# An antibody Fv against a DUF2282 domain-containing protein

The surface this antibody covers is rich in lysine and arginine, and it takes in several strands, nearby loops and the start of a helix. It belongs to a DUF2282 domain-containing protein from Gammaproteobacteria. All structures and outcomes here are computed rather than measured, so real binding may differ.

Target sequence: MNLIKTAAAATLLIVSAGSFAAKPTSIVFKGNSETADGTPFAEYTVKCSNGKQMPLTAWDKRRKWCVGEASAENCEKKQIKAAKEACDAA

Starting design: VH: QVQLVQSGAEVKKPGASVKVSCKASGYIFTDYYMHWVRQAPGQGLEWMGYIDLDDGETNYHQNFKDRVTMTRDTSISTAYMELSRLRSDDTAVYYCARGIDYPDKKFIFAPWGQGTTVTVSS VL: DIVMSQSPSSLSASVGDRVTITCKSSQSLYDEDDEADDLAWYQQKPGKSPKLLIYWADILQSGVPDRFSGSGSGTDFTLTISSLQPEDFATYYCQQTYDGATFGQGTKLEIK

Modelled complex:
């Protein structure tokens, strides 16, 4: 009595949806501010193509651009790169 | 409000000089570049050069390099453009324009002054 | 200098129309440091100074209505007004910001 178990390999076609990150559509200056220890920074809002708005901050006379409110973290030298990162996280 | 307010209209003879002022308010003056752009009657826009308002360094377009001087007085938040050896084809509206918020993208201009008309005629 | 060419030189349209203006540069404006195209658009109304609309080809300047949009890359760029309003009656300039500043010759938009 020969039991032949034919395992049919079902090829699962996984159609990965192309993931299009939201991109910046506008970058809006909100105001100048200071940290508690007196370090100046500027606040911006990035409007993204998915309709979300993300915080962006500028430091060192706008030479350093960081994702997030009141924080010098997650930073880029270029405004547009930081804005793209902010919208990627949206 | 960020504003750039320029000096009044000037009428000059060929060979004279003109000095246009641009007073800034509503922002940290020395954080930005100041540009000068002119527009002859019925013509497009022509970039003349910039000054780094922090250290006073300048960069002039080759067409103006021998005749233009850009300066600033940080104590009164004012930039100046002087054009010498004026010719009739220097008749134009002269604008100051701030480089946008980002120092190394200094060639994006907002805001602009209201313009100063300089007329050069014999 | 980088040469900027706009077309058309003038156009007429009605309120509510979708309007496109094109701009072509003599060389690529893609800046590897920015990872963006160094192209700006300005609006100038008669007797007024220019007003920044768009920079980095497609970033809307603060305070500009969202009926304005920019697109394109490399050497070919487009300004679009999705629904023309009476106050959009102006001359439009593109500008390269890649190496110095050079403006297109302008496009005069007239409302029918």
């Amino acid at each position: 009595m020969n039991l032949i178990k034919t395992a049919a390999a079902a090829t699962l076609l996984i159609v990965s949806a192309g993931s299009f990150a939201a991109k910046p559509t506008s970058i809006v200056f909100k105001g100048n501010s200071e940290t508690a220890d007196g370090t100046p920074f500027a606040e911006y809002t990035v409007k993204c193509s998915n309709g979300k708005q993300m915080p962006l901050t500028a430091w060192d006379k706008r030479r350093k651009w960081c994702v997030g409110e009141a924080s010098a973290e997650n930073c880029e030298k270029k405004q547009i790169k930081a804005a793209k990162e902010a919208c990627d996280a949206a | 409000q960020v504003q750039l307010v320029q000096s009044g209209a000037e009428v000059k003879k060929p060979g004279a000089s003109v000095k246009v002022s641009c007073k800034a308010s509503g922002y940290i003056f020395t954080d930005y570049y100041m540009h000068w752009v002119r527009q002859a009657p019925g013509q497009g826009l022509e970039w003349m050069g910039y000054i780094d308002l922090d250290d006073g360094e300048t960069n002039y377009h080759q067409n103006f390099k021998d005749r233009v001087t850009m300066t600033r007085d940080t104590s009164i938040s004012t930039a100046y453009m002087e054009l010498s050896r004026l010719r009739s084809d220097d008749t134009a509206v002269y604008y100051c324009a701030r480089g946008i918020d980002y120092p190394d993208k200094k060639f994006i201009f907002a805001p602009w002054g209201q313009g100063t008309t300089v007329t050069v005629s014999s | 200098d980088i040469v900027m060419s706009q077309s058309p030189s003038s156009l007429s349209a009605s309120v509510g129309d979708r309007v496109t203006i094109t701009c072509k540069s003599s060389q690529s404006l893609y800046d590897e440091d920015d990872e963006a195209d160094d192209l700006a658009w300005y609006q100038q109304k008669p007797g007024k100074s220019p007003k920044l609309l768009i920079y980095w080809a497609d970033i809307l300047q603060s305070g500009v209505p969202d009926r304005f949009s920019g697109s394109g890359s490399g050497t070919d760029f487009t300004l679009t007004i999705s629904s023309l309003q009476p106050e959009d009656f102006a001359t439009y300039y593109c500008q390269q910001t890649y190496d110095g500043a050079t403006f297109g010759q302008g496009t005069k938009l007239e409302i029918k």

Residues are numbered sequentially along each chain, not by an antibody numbering scheme.

## The light-chain loops and CDR-H3

How does threonine fare in place of light-chain Ile59? This CDR-L2 isoleucine rests against the target's Pro24, Thr25, Ser26 and Ile80. The variant ranks far lower than the starting design, and the prediction cannot place it reliably on the target. A smaller, more polar side chain probably fails to fill the space between strand and helix.

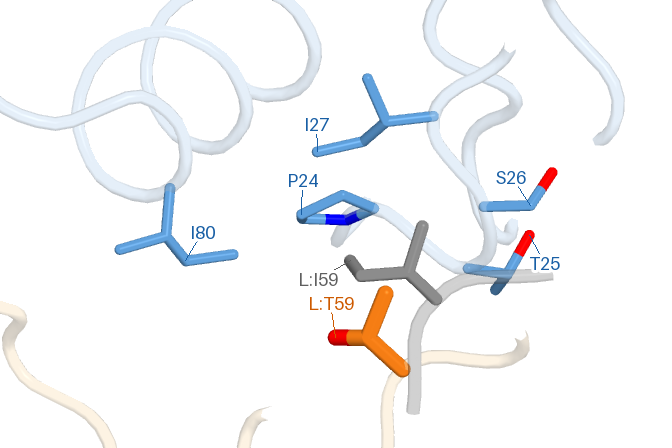
Threonine (orange) in place of light-chain Ile59 (gray), with target residues Pro24 to Ile27 and Ile80 in blue. Dashes in these pictures mark polar contacts in a single prediction; the text goes by what most predictions agree on, which may be fewer bonds.

What about tryptophan in place of light-chain Asp33? The aspartate, in CDR-L1, only grazes the target's Lys78 and Lys81. The change is predicted to impair binding. Tryptophan merely brushes target Lys81, so a useful negative charge may be lost with little packing in return.

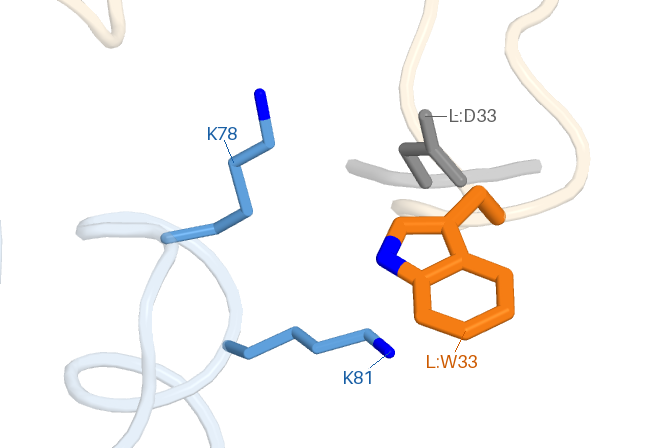
Tryptophan in place of light-chain Asp33, near target Lys78 and Lys81.

What happens with glycine in place of heavy-chain Tyr102? This CDR-H3 tyrosine makes only glancing contact with target Arg62. The variant ranks far higher and becomes the best design so far, the base for the changes that follow.

Glycine hardly touches the target either, but contacts shift elsewhere. Light-chain Asp33 gains a backbone hydrogen bond to target Lys81, and light-chain Asp34 settles against target Ile80, while salt bridges from heavy-chain Asp104 and light-chain Glu35 are lost. Removing the side chain may relieve crowding or let the loop bend into a better fit.

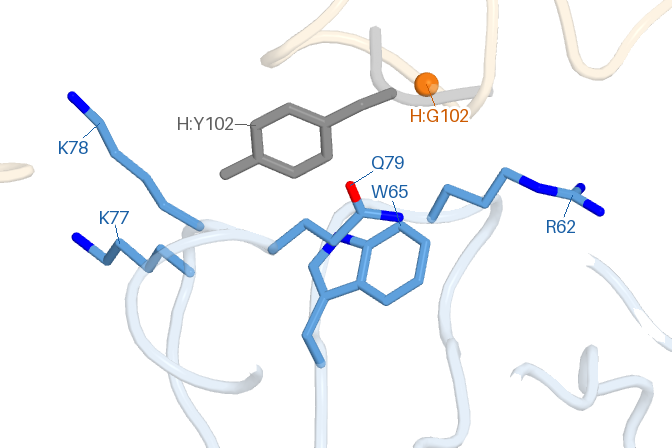
Glycine in place of heavy-chain Tyr102, with target Arg62, Trp65 and Lys77 to Gln79.

And glycine in place of light-chain Tyr55? This framework residue just reaches target Ile27. The change is predicted to be harmful. Glycine makes no lasting contact, and light-chain Leu60 loses its backbone hydrogen bond to target Ser26, which suggests that the ring helps position CDR-L2.

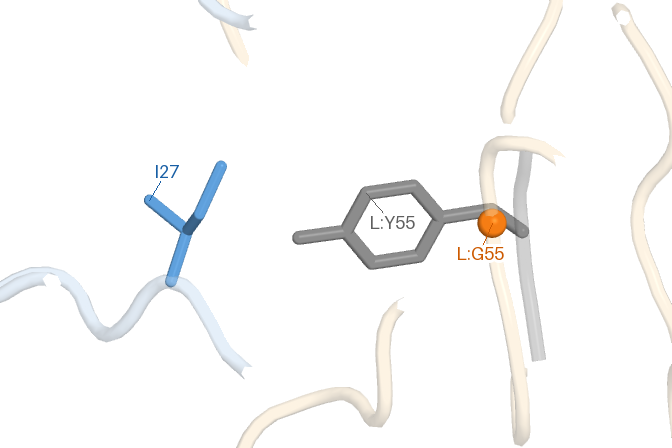
Glycine in place of light-chain Tyr55, beside target Ile27.

## Polar contacts of the heavy chain

What does leucine do in place of heavy-chain Asp104? The CDR-H3 aspartate forms a hydrogen bond with the backbone of target Gln79. The variant ranks far lower than the best design so far. Leucine lies against target Lys78, but the contacts recently gained by light-chain Asp33 and Asp34 disappear. The hydrogen bond, which leucine's side chain cannot make, probably anchors this part of the interface.

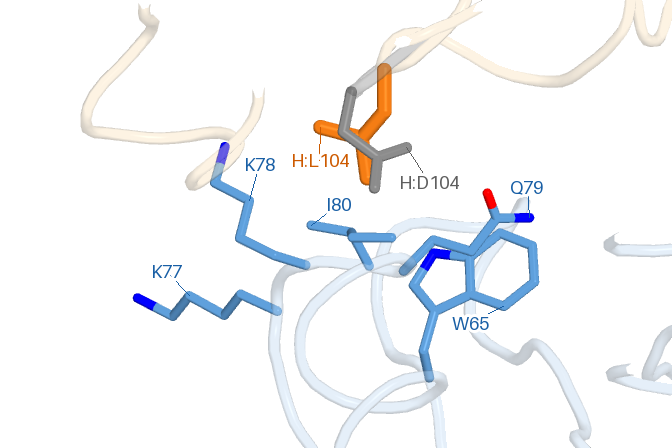
Leucine in place of heavy-chain Asp104, with target Trp65 and Lys77 to Ile80.

How does asparagine compare in place of heavy-chain Tyr32? In CDR-H1, the tyrosine both leans on target Arg62 and hydrogen-bonds to it. The change is predicted to be harmless, but brings no gain and is not kept. Asparagine has no steady partner on the target, so the tyrosine's contacts appear dispensable.

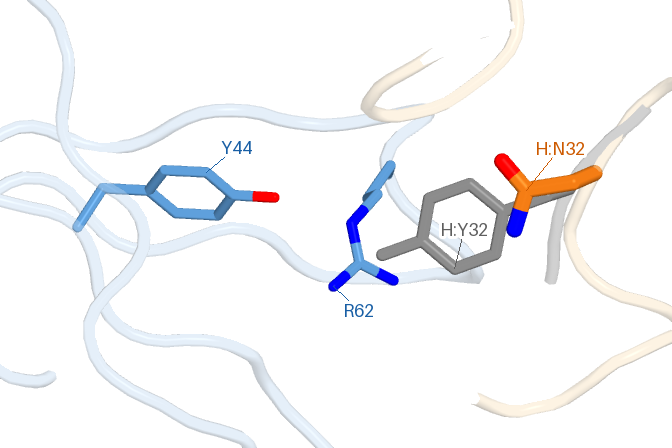
Asparagine in place of heavy-chain Tyr32, near target Tyr44 and Arg62.

What follows from leucine in place of heavy-chain Lys105? This CDR-H3 lysine lies along target Gln79 and donates a hydrogen bond to it. The variant ranks about the same, and lysine stays. Leucine preserves the packing, while heavy-chain Asp101 gains contacts that may compensate, including its own hydrogen bond to target Gln79.

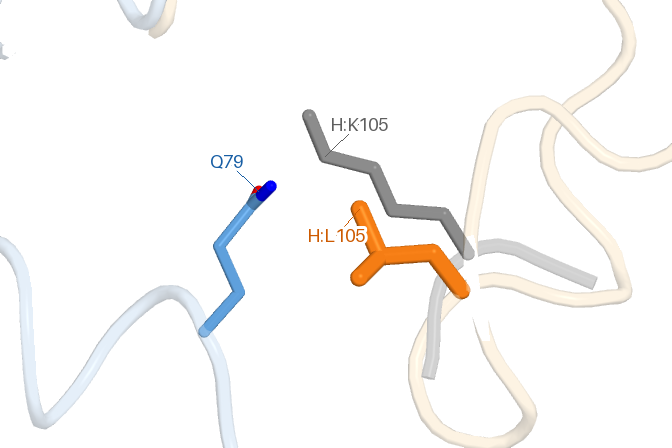
Leucine in place of heavy-chain Lys105, beside target Gln79.

## The target's strand edge and basic side chains

Does threonine in place of light-chain Leu60 make a difference? The backbone of this CDR-L2 leucine hydrogen-bonds to the target's Thr25 and Ser26. Predicted binding is essentially unchanged, and the variant is set aside. Both bonds survive, as is reasonable for bonds made by the main chain.

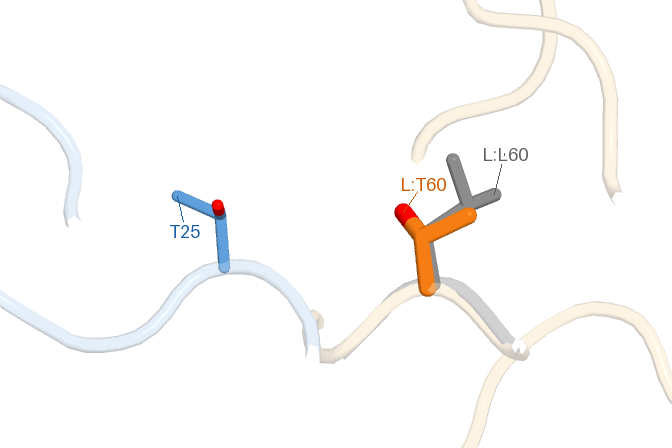
Threonine in place of light-chain Leu60, next to target Thr25.

What comes of leucine in place of light-chain Asp33? In the best design so far, the aspartate has a backbone hydrogen bond to target Lys81. The variant ranks lower, although that bond remains. With both tryptophan and leucine doing worse here, the likely asset is negative charge near the target's lysines.

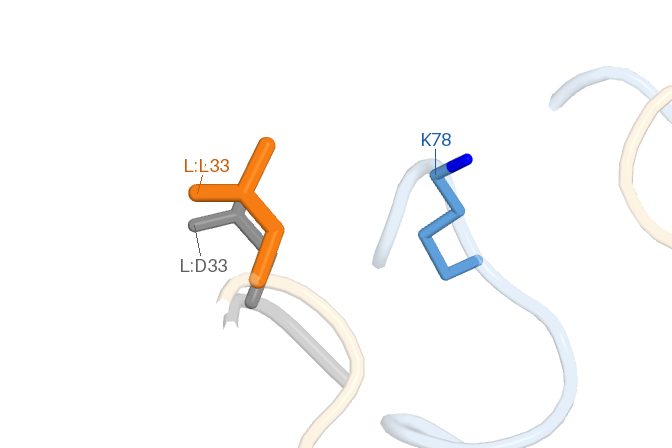
Leucine in place of light-chain Asp33, near target Lys78.

How does histidine behave in place of heavy-chain Asp31? This CDR-H1 aspartate forms a salt bridge with target Arg62. The change is predicted to impair binding. Histidine rests against target Lys61 instead, and a mostly neutral ring probably cannot make up for the lost charge pair.

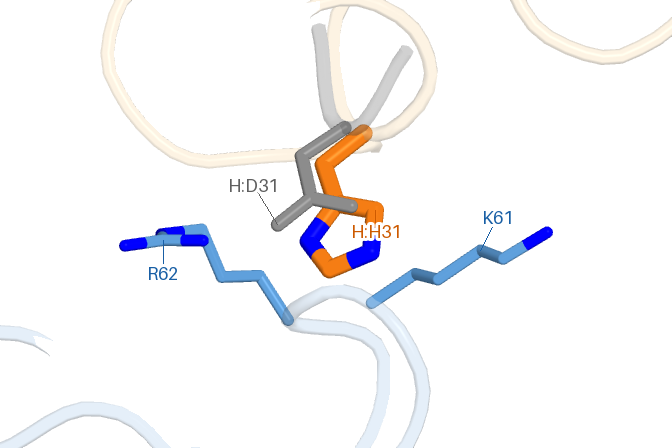
Histidine in place of heavy-chain Asp31, with target Lys61 and Arg62.

What about tyrosine in place of light-chain Leu60? The leucine holds the target's Thr25 and Ser26 through its backbone. The change is predicted to improve binding, and this variant becomes the best design so far. Tyrosine keeps both hydrogen bonds and also presses against target Thr25. That added packing plausibly outweighs a lost contact between light-chain Ser62 and target Val28.

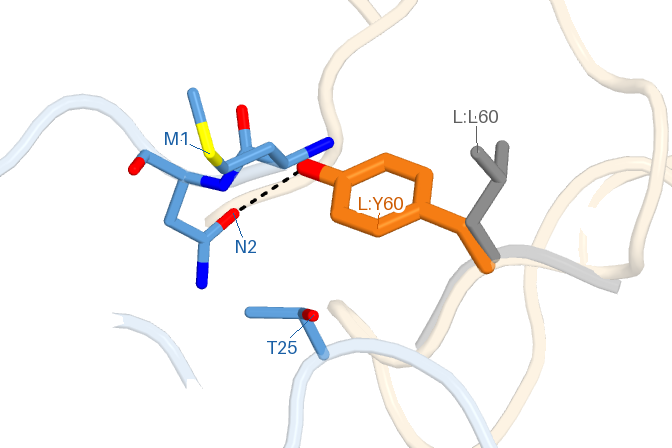
Tyrosine in place of light-chain Leu60, with target Met1, Asn2 and Thr25.

## CDR-L2 and the heavy-chain loops

What happens with proline in place of heavy-chain Asp101, together with leucine in place of light-chain Ile59? The CDR-H3 aspartate touches and hydrogen-bonds to target Tyr44, while the isoleucine covers target Pro24 to Ile27 and Ile80. The pair is predicted to be very harmful.

Proline meets target Arg62 instead of Tyr44. Leucine no longer reaches target Ser26, and light-chain Tyr60 loses its bond to that serine. Lost hydrogen bonds, a stiffer loop or altered side-chain shape could each contribute, and the two changes cannot be judged separately.

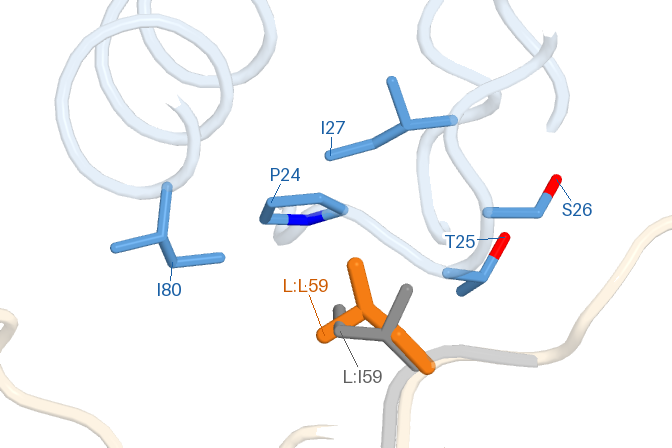
Leucine in place of light-chain Ile59, with target Pro24 to Ile27 and Ile80.

How does arginine fare in place of light-chain Tyr60? The tyrosine combines two backbone hydrogen bonds with packing against target Thr25. This variant ranks lower. The bonds persist, but the packing goes, as does a salt bridge from light-chain Asp58 to target Lys23. Positive charge may also be unwelcome on so basic a surface.

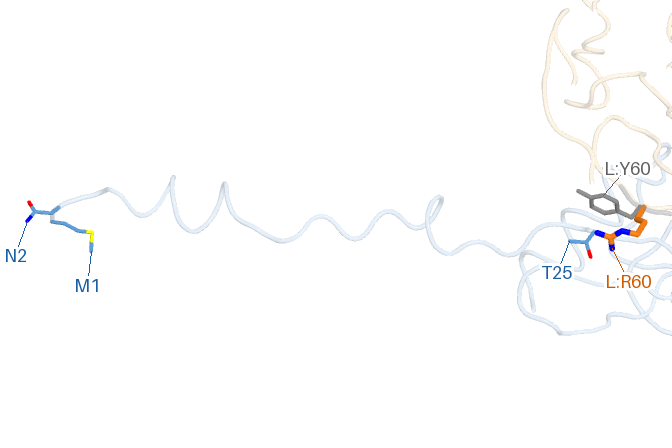
Arginine in place of light-chain Tyr60, with target Met1, Asn2 and Thr25.

What does glutamine do in place of heavy-chain Gly102? The glycine scarcely contacts target Arg62. The change is predicted to impair binding severely. Glutamine hydrogen-bonds to the target's Trp65 and Gln79 backbone, and lies against its Lys78 and Gln79. However, heavy-chain Pro103 leaves target Arg63, and heavy-chain Asp104 and Lys105 lose their hydrogen bonds to target Gln79. As with tyrosine, a sizeable side chain here seems to disturb the fit of the loop.

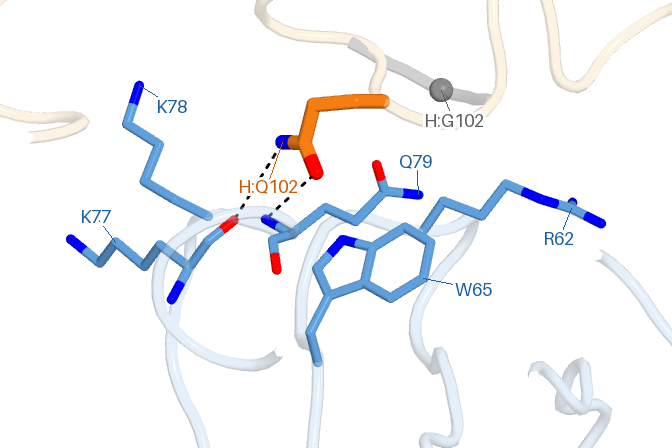
Glutamine in place of heavy-chain Gly102, with target Arg62, Trp65 and Lys77 to Gln79.

What about arginine in place of light-chain Trp56, with phenylalanine in place of light-chain Tyr60? The CDR-L2 tryptophan covers the target's Gln79 and Ile80, and the tyrosine rests on its Thr25. The variant ranks far lower. Arginine retains only the contact with target Ile80, and phenylalanine keeps the backbone bonds without the packing. Trading a broad ring for a positive charge is a plausible cause, but neither change is tested alone.

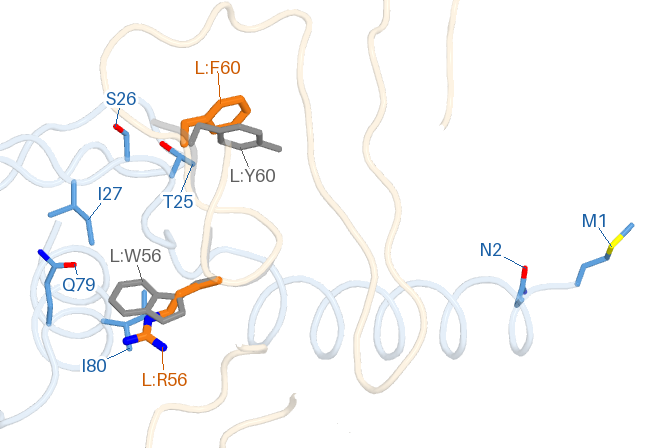
Arginine in place of light-chain Trp56 and phenylalanine in place of light-chain Tyr60, with target Thr25 to Ile27, Gln79 and Ile80.

What comes of threonine in place of heavy-chain Lys105, with tyrosine in place of light-chain Asp58? The lysine touches and hydrogen-bonds to target Gln79, and the CDR-L2 aspartate pairs with target Lys23. Together the changes are predicted to be helpful, and both enter the best design so far.

Threonine only skims target Gln79, while tyrosine lies against the target's Lys23 and Pro24. Heavy-chain Asp101 gains a hydrogen bond to target Gln79, and heavy-chain Asp104 takes over the salt bridge to target Lys78 from light-chain Asp34. The benefit may come from the ring's packing, the removal of a positive charge from CDR-H3, or both.

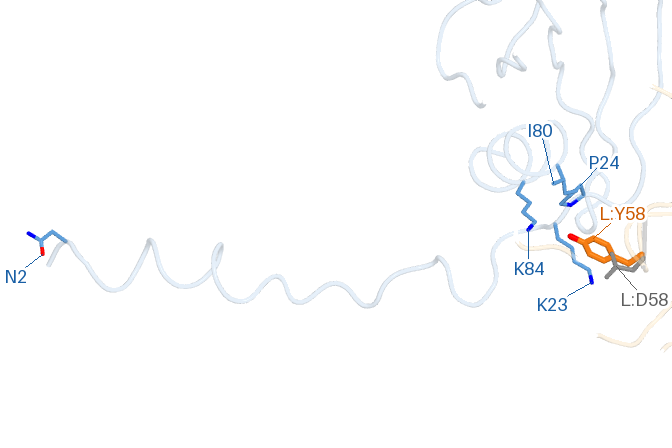
Tyrosine in place of light-chain Asp58, with target Lys23, Pro24, Ile80 and Lys84.

Does glutamate in place of heavy-chain Asp54 make a difference? This CDR-H2 aspartate forms a salt bridge with target Lys61. The variant ranks about level and is not carried forward. Glutamate keeps the bridge and adds some packing, suggesting that the flexible lysine accommodates either acid.

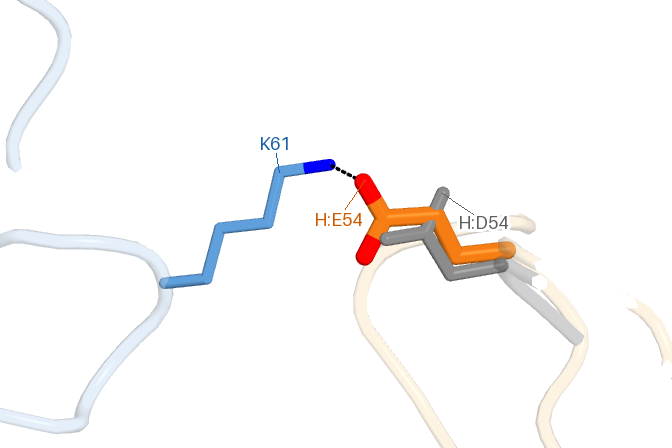
Glutamate in place of heavy-chain Asp54, beside target Lys61.

## The whole interface

The best design overall carries heavy-chain Gly102 and Thr105 with light-chain Tyr58 and Tyr60. It ranks far higher than the starting design, and its interface is predicted with confidence.

Final design: VH: QVQLVQSGAEVKKPGASVKVSCKASGYIFTDYYMHWVRQAPGQGLEWMGYIDLDDGETNYHQNFKDRVTMTRDTSISTAYMELSRLRSDDTAVYYCARGIDGPDTKFIFAPWGQGTTVTVSS VL: DIVMSQSPSSLSASVGDRVTITCKSSQSLYDEDDEADDLAWYQQKPGKSPKLLIYWAYIYQSGVPDRFSGSGSGTDFTLTISSLQPEDFATYYCQQTYDGATFGQGTKLEIK

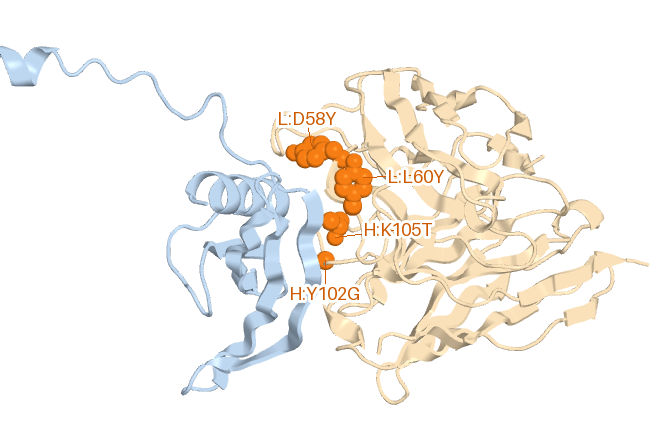
The final complex, with the target pale blue, the binder pale orange and the changed side chains as orange spheres.

Along the target's strand edge and helix, the predictions favor hydrophobic and aromatic side chains. Light-chain Ile59 spans the two, light-chain Trp56 covers target Gln79 and Ile80, and light-chain Tyr60 adds packing to its backbone bonds. Light-chain Tyr55 seems to support this loop. Light-chain Tyr58 and heavy-chain Thr105 are favored as a pair.

Near the target's basic residues, the predictions favor aspartate at heavy-chain positions 31 and 104 and light-chain position 33, and accept either acid at heavy-chain position 54. Glycine is preferred at heavy-chain position 102. The changes they disfavor are removing those three aspartates, putting threonine at light-chain position 59, bringing arginine into CDR-L2, and adding bulk at heavy-chain position 102, even when the new side chain makes contacts of its own.